The target is an ACT domain-containing protein from an unclassified member of the Spirochaetota, and the binder is a 70-residue minibinder.

Target sequence: MIKQVSVFMENRVGRLYHIAKTLGEKKINIRALSLADTSDFGILRLIVDEPDKAIEILKAEKYTVSPTNVLAIEVEDHPGGLSEILGTFDKNAINIEYMYALPKRTGGKAVMIFRFDDAEIEKKLSMAGVKPLKDEDIKTI

Starting binder sequence: GLTSKEFLRQGLAISRQLYTAYDDKKKNKGLIERLEKELLAMIEELKDHPDPYIQEVIAIFLGMMEMAAQ

Structure prediction before any mutation:
């Protein structure tokens, strides 16, 4: 599992900018993000290079923040590559809560972030032949 | 009962007060206990809410309080 930084906040002009600016000033690199919002509120999901430090920085700014466990999974980077992994999940009755892309700095396979609402997900993925990336792997890609 | 909009708005306000109170846990012990009890009661009212967005916010609030208990 890797650590996502989850922020619950008002959906107001300047909030995303302030978060990005604050993290950037502290030299935290944002590797990936996803925003789930309503009319008045938002959940910002961040993959960063130093998640514990990012959480402390955002806590100091009084953002409602906590870590969330997610999985990073390599996907073949060709037409149909995403459908191959999603087909494996469907065949094995694995439901996805949400997902988003993690851009890579170099070529090769694509990486997707997945959140599952299943306490046994790592066992199910192992039985399906799917091997998530480890924290050290994320740091090098 | 407590609507999801009320939960989101009031929960966010309580979480901000909690982060301020956590700066001095000894001095603010009574305030922390009251605010955490209030937030947990709101979470209990919404624990079976069908909207996964509400469940994700609940998880963020629980994670926040859990980190502070370290």
């Amino acid at each position: 599992m890797i650590k996502q930084v989850s922020v619950f906040m008002e959906n107001r002009v300047g909030r995303l900018y302030h978060i990005a600016k604050t993290l950037g000033e502290k030299k935290i690199n944002i590797r990936a993000l996803s925003l789930a919002d309503t009319s008045d509120f938002g959940i910002l999901r961040l993959i960063v290079d130093e998640p514990d430090k990012a959480i402390e920085i955002l806590k100091a700014e009084k953002y409602t923040v906590s870590p969330t466990n997610v999985l990073a999974i390599e996907v073949e980077d060709h037409p149909g590559g995403l459908s191959e992994i999603l087909g494996t999940f469907d065949k094995n009755a694995i439901n996805i809560e949400y997902m988003y892309a993690l851009p890579k700095r170099t070529g090769g396979k694509a990486v997707m972030i997945f959140r599952f609402d299943d306490a046994e997900i790592e066992k199910k993925l192992s039985m399906a032949g799917v091997k998530p990336l480890k924290d050290e792997d994320i740091k090098t890609i | 009962g407590l609507t999801s909009k009320e939960f989101l708005r009031q929960g966010l306000a309580i979480s901000r007060q909690l982060y301020t109170a956590y700066d001095d846990k000894k001095k603010n012990k009574g305030l922390i206990e009251r605010l955490e009890k209030e937030l947990l009661a709101m979470i209990e009212e919404l624990k079976d809410h069908p909207d996964p967005y509400i469940q994700e916010v609940i998880a963020i609030f629980l994670g926040m309080m859990e980190m502070a208990a370290q």

Everything below, structures and binding outcomes alike, was estimated by computation from predicted interfaces; none of it has been measured in a laboratory.

The first round carried two mutations on helix 1 of the binder, leucine 12 to valine and serine 15 to aspartate. Leu12 lay against the target's Phe8, Met9, Glu10 and Phe41, while Ser15 hydrogen-bonded to the target's Thr64. Computed binding went down sharply, and the starting design remained the working design. Val12 lost the contact with the target's Met9, whereas Asp15 kept its hydrogen bond to Thr64. The smaller valine probably filled the greasy patch less well, though the round cannot separate the two mutations.

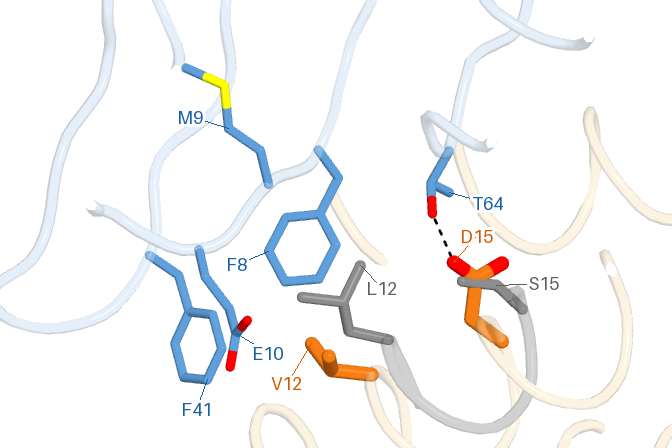
Leucine 12 to valine and serine 15 to aspartate, with the old side chains in gray, the new ones in orange and the target's Phe8, Met9, Glu10, Phe41 and Thr64 in blue. Dashes in these pictures mark polar contacts in a single prediction; the text counts only contacts that most of the models share.

Next came leucine 8 to valine on helix 1 with tyrosine 53 to histidine on helix 3. Leu8 touched the target's Phe8 and Phe41. Tyr53 sat against the target's Ala36, Asp37, Thr38 and Ile43, and its side chain hydrogen-bonded to the backbone of Phe41 and Gly42. The predicted affinity was lower, so neither mutation was kept. Val8 held both phenylalanines, but His53 touched only Ala36, Thr38 and Phe41 and made no hydrogen bond. A likely reason is that histidine, more polar than tyrosine, covered this surface poorly; valine's share is unknown.

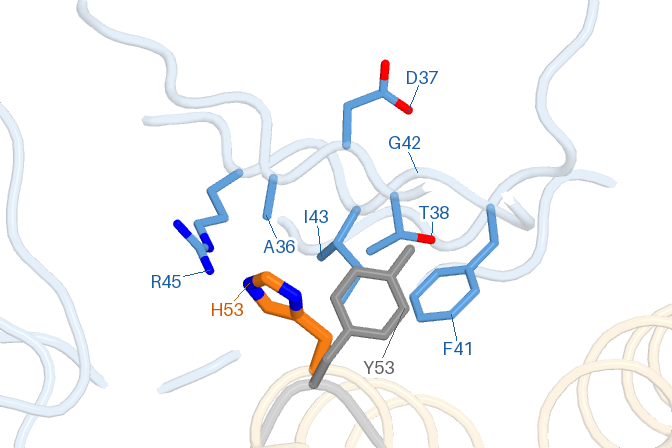
Tyrosine 53 to histidine, beside the target's Ala36, Asp37, Thr38, Phe41, Gly42, Ile43 and Arg45.

The third round paired glutamate 56 to glutamine with phenylalanine 61 to tyrosine, both on helix 3. The binder's Glu56 formed a salt bridge with the target's Arg45 and touched Ile43, with the like charge of the target's Glu97 nearby. Phe61 rested on the target's Phe8 and Thr64. The modelled interaction got weaker, and the working design stood. Gln56 hydrogen-bonded to Arg45 and Glu97, and Tyr61 kept its predecessor's contacts. Swapping a full charge for a neutral group opposite Arg45 may have cost something, but the added hydroxyl at 61 could also be to blame.

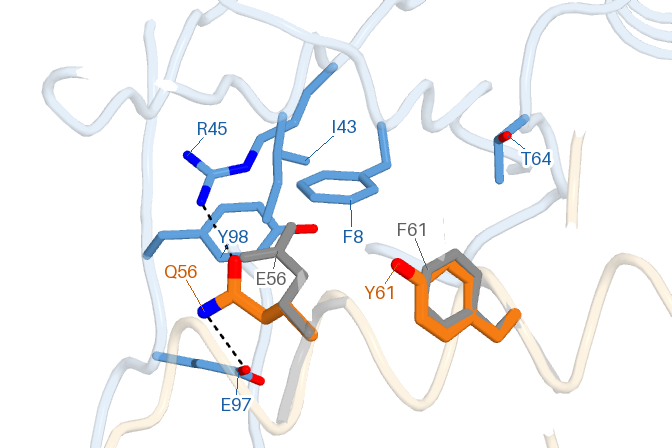
Glutamate 56 to glutamine and phenylalanine 61 to tyrosine, near the target's Phe8, Ile43, Arg45, Thr64, Glu97 and Tyr98.

Arginine 16 to glutamate and glutamate 56 to aspartate made up the following round. Arg16, on helix 1, paired with the target's Glu10 but sat close to the target's Arg15, a like charge. Glu56 still had its salt bridge to Arg45 and its contact with Ile43. Together the mutations were predicted to be harmless, with binding about level, and they were not carried forward. Glu16 made only slight contact with the target's Lys62 and Thr64; Asp56 kept the salt bridge but lost Ile43. Retaining a negative charge opposite Arg45 probably helped position 56 tolerate the shorter side chain.

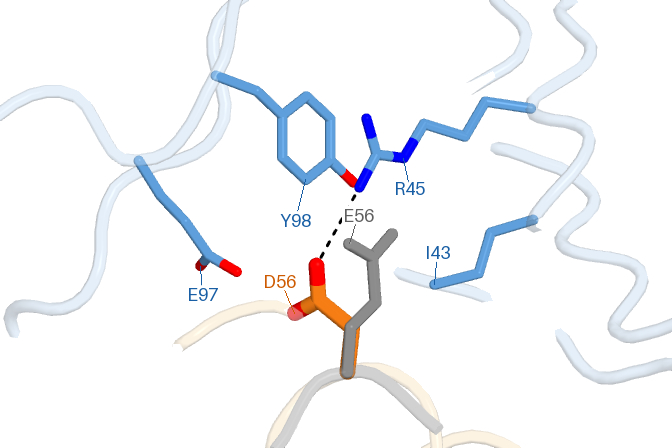
Glutamate 56 to aspartate, with the target's Ile43, Arg45, Glu97 and Tyr98.

A single mutation followed: tyrosine 53 to phenylalanine. As before, Tyr53 combined contacts to Ala36, Asp37, Thr38 and Ile43 with hydrogen bonds to the target's backbone at Phe41 and Gly42. Computed binding went up, and the working design now carried Phe53. The hydrogen bonds were gone, but the new ring touched the target's Phe8, Ala36, Asp37, Thr38, Phe41, Gly42 and Ile43. The likely reason is that a wholly nonpolar ring suits this largely greasy surface better.

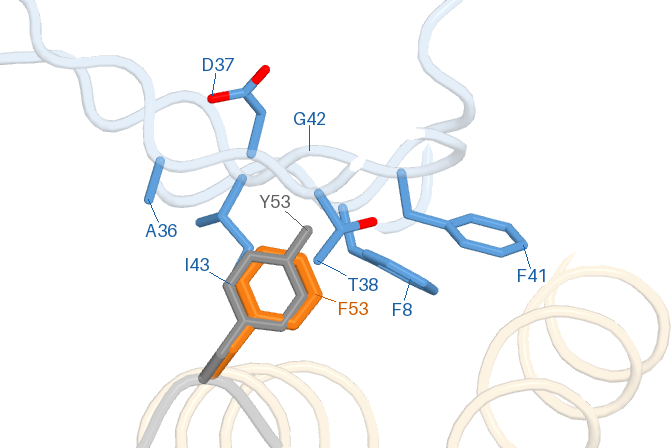
Tyrosine 53 to phenylalanine, among the target's Phe8, Ala36, Asp37, Thr38, Phe41, Gly42 and Ile43.

Leucine 12 to arginine put a long, charged side chain where Leu12 had covered the target's Phe8, Met9, Glu10 and Phe41. The predicted affinity hardly moved, and Leu12 stayed. Arg12 gave up Met9 but formed a salt bridge with the target's Glu10 and hydrogen bonds to Thr64 and the backbone of Lys62. The new charge pairing may have offset the lost greasy contact.

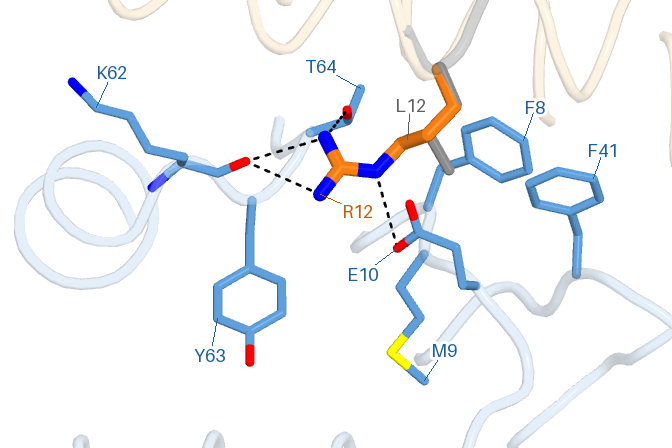
Leucine 12 to arginine, with the target's Phe8, Met9, Glu10, Phe41, Lys62, Tyr63 and Thr64.

Leucine 8 to threonine came next, replacing a side chain that lay on the target's Phe8 and Phe41. This mutation was predicted to be harmful, and it was dropped. Thr8 still reached both phenylalanines, and the binder's Arg9 newly touched Phe41. Threonine is smaller and more polar than leucine, so it probably offered the two aromatic rings less greasy surface.

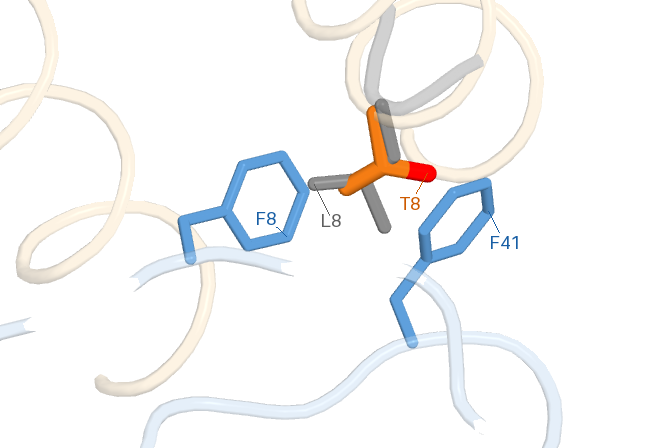
Leucine 8 to threonine, beside the target's Phe8 and Phe41.

Arginine 16 to glutamine was then combined with methionine 67 to tyrosine. Arg16 had its salt bridge to the target's Glu10; Met67, on helix 3, touched the target's Ile55, Ser66 and Pro67. The modelled interaction was about as strong as before, and the working design did not change. Gln16 only grazed Lys62 and Thr64. Tyr67 kept Ile55 and Pro67, lost Ser66 and hydrogen-bonded to the target's Glu56. That new bond may have compensated for lost contacts, but the pairing leaves this unsettled.

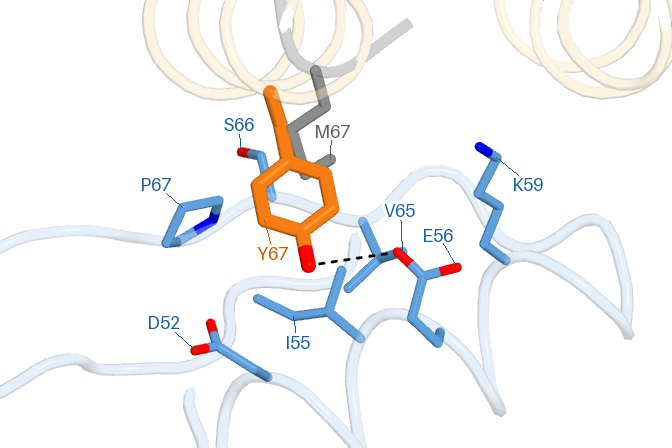
Methionine 67 to tyrosine, near the target's Asp52, Ile55, Glu56, Lys59, Val65, Ser66 and Pro67.

Position 67 was then changed alone, methionine 67 to leucine, with the same three target contacts at stake: Ile55, Ser66 and Pro67. Computed binding stayed about level, and Met67 was retained. Leu67 made only light contact with Ile55 and Pro67, which suggests that the edge of the interface covered by this side chain contributes little.

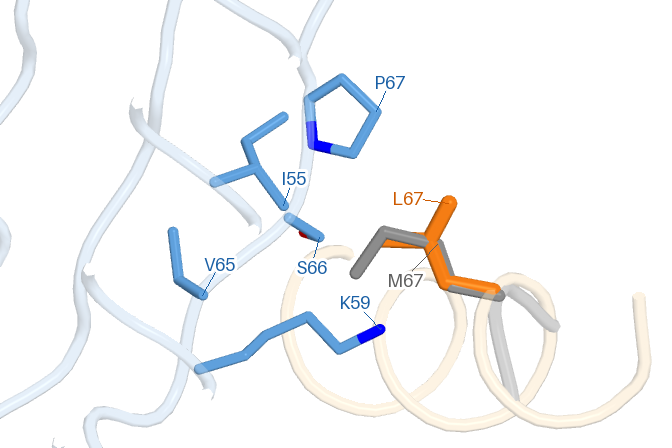
Methionine 67 to leucine, with the target's Ile55, Lys59, Val65, Ser66 and Pro67.

Isoleucine 60 to alanine changed a helix 3 residue that packed against the target's Ser6, Phe8, Ile43 and Thr64, while its backbone hydrogen-bonded to Ser66. Predicted affinity was much lower, and Ile60 remained. Ala60 kept only a faint contact with Ser66, and the binder's Phe53 lost its contact with Phe8. Alanine is probably too small to fill the space isoleucine had occupied.

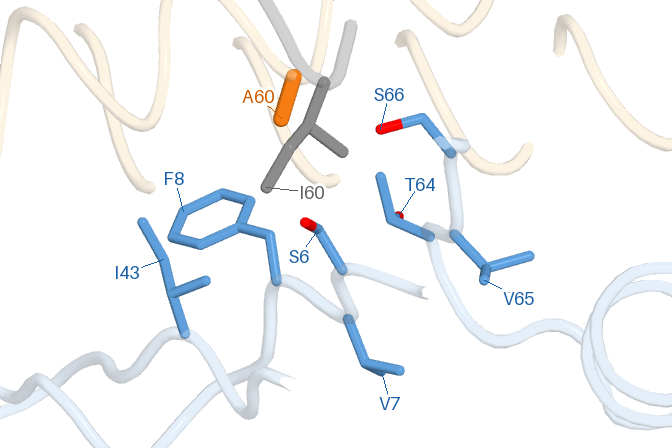
Isoleucine 60 to alanine, among the target's Ser6, Val7, Phe8, Ile43, Thr64, Val65 and Ser66.

Two aromatic mutations on helix 1 shared the next round: leucine 8 to tyrosine and tyrosine 19 to tryptophan. Leu8 covered the target's Phe8 and Phe41. Tyr19 touched Lys59, Lys62 and Tyr63 and hydrogen-bonded to the backbone of Val65. The modelled interaction got stronger, and both mutations entered the working design. Tyr8 kept the same two contacts; Trp19 stayed on Lys59 and Lys62 and hydrogen-bonded to the backbone of Tyr63 instead. The larger aromatic surface may have helped, but this round alone cannot say at which position.

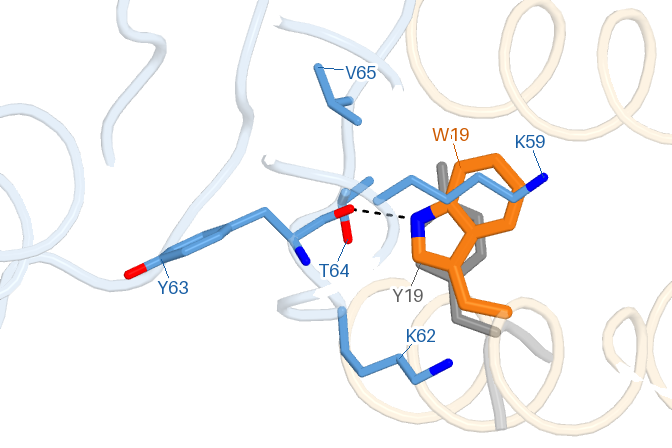
Tyrosine 19 to tryptophan, with the target's Lys59, Lys62, Tyr63, Thr64 and Val65.

Leucine 12 to methionine was paired with glycine 63 to glutamine. Leu12 now lay on the target's Phe8, Met9 and Phe41, while Gly63, on helix 3, made slight contact with Ser66. Computed binding went down, and neither mutation was adopted. Met12 kept its contacts and added Glu10, and Gln63 gained Ser66 and Pro67, although the binder's Ile60 lost Thr64. The contacts do not clearly explain the drop.

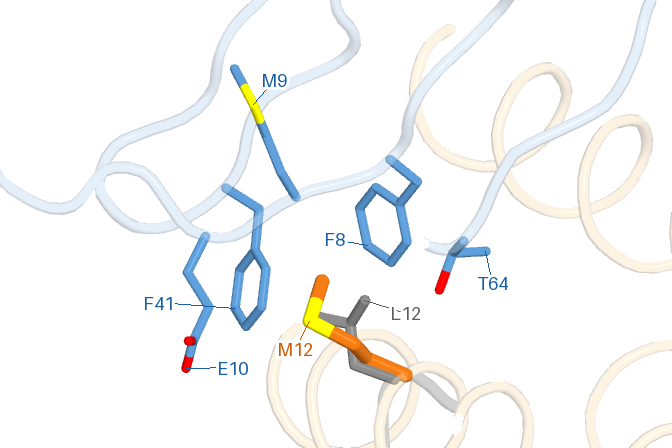
Leucine 12 to methionine, beside the target's Phe8, Met9, Glu10, Phe41 and Thr64.

Tyrosine 8 to tryptophan enlarged the ring resting on the target's Phe8 and Phe41. The predicted affinity was lower, and Tyr8 stayed. Trp8 touched the same pair, and the binder's Arg9 even gained a salt bridge with the target's Glu10. Nothing in the contacts accounts for the loss; tryptophan may simply be too bulky here.

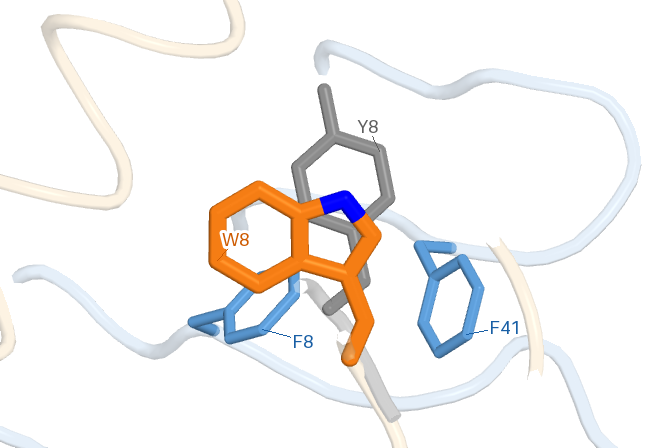
Tyrosine 8 to tryptophan, with the target's Phe8 and Phe41.

Leucine 12 to valine returned, this time with isoleucine 60 to leucine. Leu12 held the target's Phe8, Met9 and Phe41; Ile60 held Ser6, Phe8, Ile43 and Thr64, plus its backbone bond to Ser66. The pair was predicted to be severely harmful and was rejected. Val12 again lost Met9, while Leu60 exchanged Ile43 for Val7 and Val65. Valine's smaller size may have contributed, but two mutations were in play.

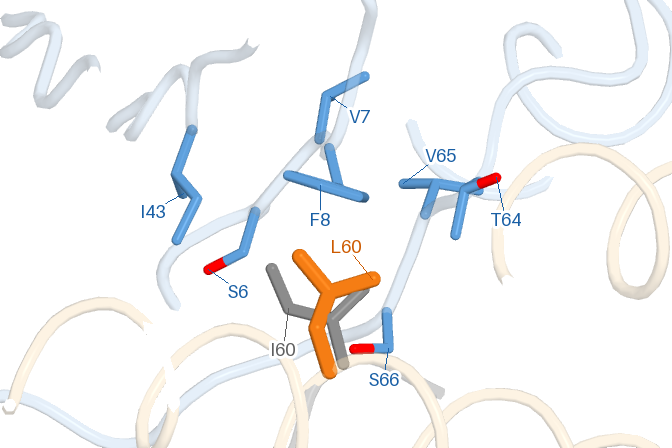
Isoleucine 60 to leucine, from the round that also changed position 12, near the target's Ser6, Val7, Phe8, Ile43, Thr64, Val65 and Ser66.

Isoleucine 60 to leucine was then made alone, against the same contacts with Ser6, Phe8, Ile43 and Thr64. Computed binding went down, though less steeply than with the pair, and Ile60 was kept. Leu60 again lost Ile43, gained Val7 and Val65, and preserved the backbone bond to Ser66. The two side chains are equal in size and similarly greasy, so their different shapes are the likeliest cause.

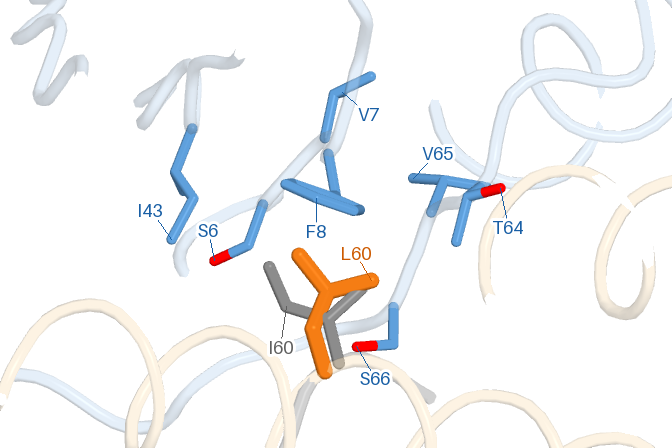
Isoleucine 60 to leucine as a single mutation, with the target's Ser6, Val7, Phe8, Ile43, Thr64, Val65 and Ser66.

Tyrosine 8 to leucine restored the original residue at a position touching the target's Phe8 and Phe41, with Trp19 left in place. The modelled interaction was essentially unchanged, and Tyr8 stayed. Leu8 met the same two phenylalanines. Since undoing the change at 8 cost almost nothing, most of the earlier paired gain probably came from Trp19.

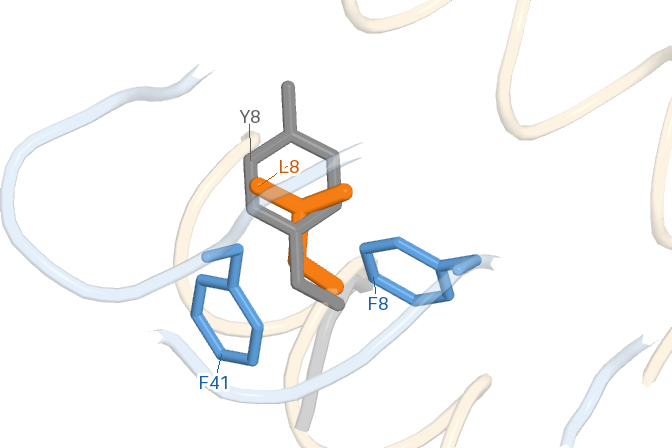
Tyrosine 8 to leucine, beside the target's Phe8 and Phe41.

Leucine 12 to tyrosine joined phenylalanine 61 to aspartate. Leu12 covered Phe8, Met9 and Phe41 of the target, and Phe61 covered Phe8 and Thr64. Predicted affinity fell steeply, and the working design was left alone. Tyr12 kept its contacts and added Glu10, but Asp61 barely reached Thr64 and lost Phe8. A charged side chain in place of a greasy ring is the likelier culprit, though Tyr12 was not tested separately.

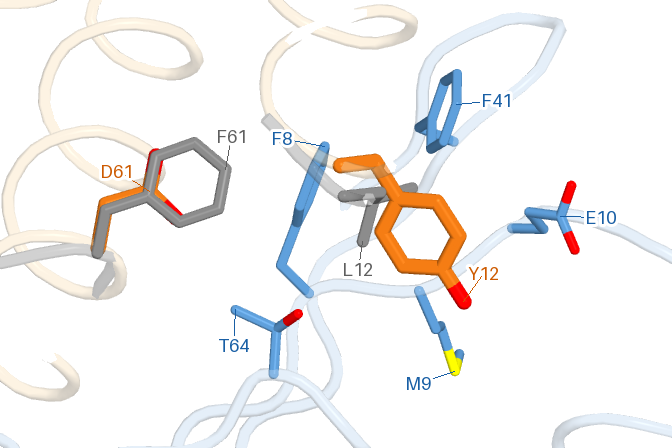
Leucine 12 to tyrosine and phenylalanine 61 to aspartate, with the target's Phe8, Met9, Glu10, Phe41 and Thr64.

Glutamate 56 to tyrosine and valine 57 to tyrosine altered neighbors on helix 3. Glu56 had its salt bridge to the target's Arg45 and contacts with Ile43 and Tyr98; Val57 packed against Phe8 and Ile43. The pair was predicted to be strongly harmful, and both original residues stayed. The model could not place this variant reliably, so no new contacts can be read. Losing the charge opposite Arg45 and crowding Val57's site are both plausible causes.

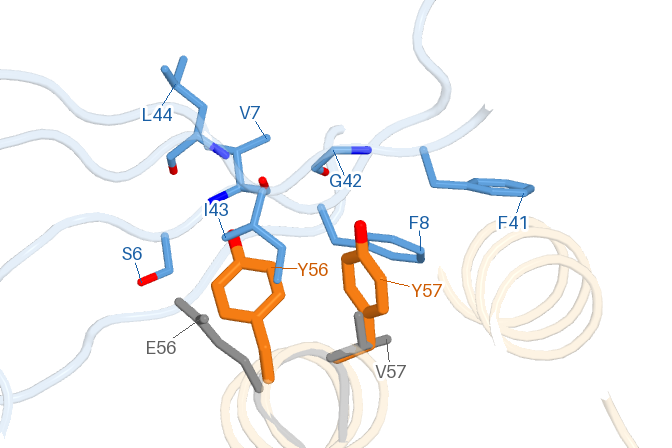
Glutamate 56 to tyrosine and valine 57 to tyrosine, laid onto the earlier design's pose, with the target's Ser6, Val7, Phe8, Phe41, Gly42, Ile43 and Leu44.

The best design overall was therefore the one carrying Tyr8, Trp19 and Phe53. Its computed binding was better than the starting design's, and its interface was predicted with confidence.

Final binder sequence: GLTSKEFYRQGLAISRQLWTAYDDKKKNKGLIERLEKELLAMIEELKDHPDPFIQEVIAIFLGMMEMAAQ

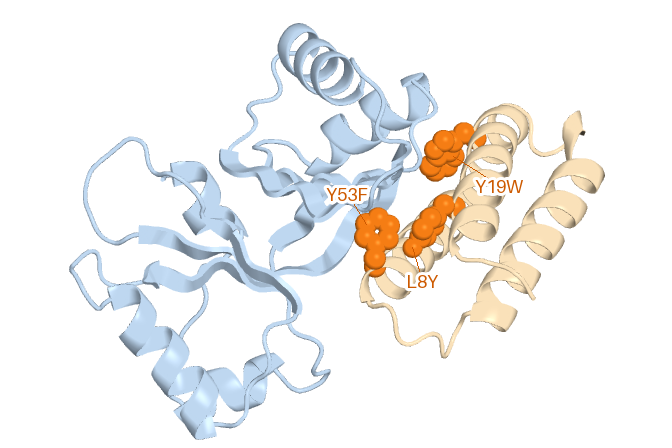
The whole final complex, with the target in pale blue, the binder in pale orange and the side chains that differ from the start as orange spheres.

Taken together, the predictions favor a binder that covers the target's greasy patch around Phe8, Phe41 and Ile43 with well-fitted nonpolar side chains. Position 53 wants a phenylalanine; tyrosine was predicted to be weaker, and histidine did poorly in a paired round. Position 60 wants isoleucine, since both alanine and leucine lowered computed binding. Position 8 accepts leucine or tyrosine, but threonine and tryptophan were each predicted to be harmful. Position 12 suits leucine and tolerates arginine, which can pair with the target's Glu10; valine looks risky, though it was only seen alongside other mutations. Phenylalanine at 61 is the safest choice, with the evidence against tyrosine and aspartate also coming from pairs.

Around this patch, a large aromatic at 19, preferably tryptophan, appears to suit the surface near the target's Lys59 and Lys62. A negative charge at 56 seems worth keeping opposite the target's Arg45, and valine at 57 is best left alone until it is tested singly. Positions 16 and 67 look forgiving, so they offer room for other needs. What to avoid, on these predictions, is shrinking the side chain at 60, placing a charge at 61, or assuming that an added contact or hydrogen bond must improve binding.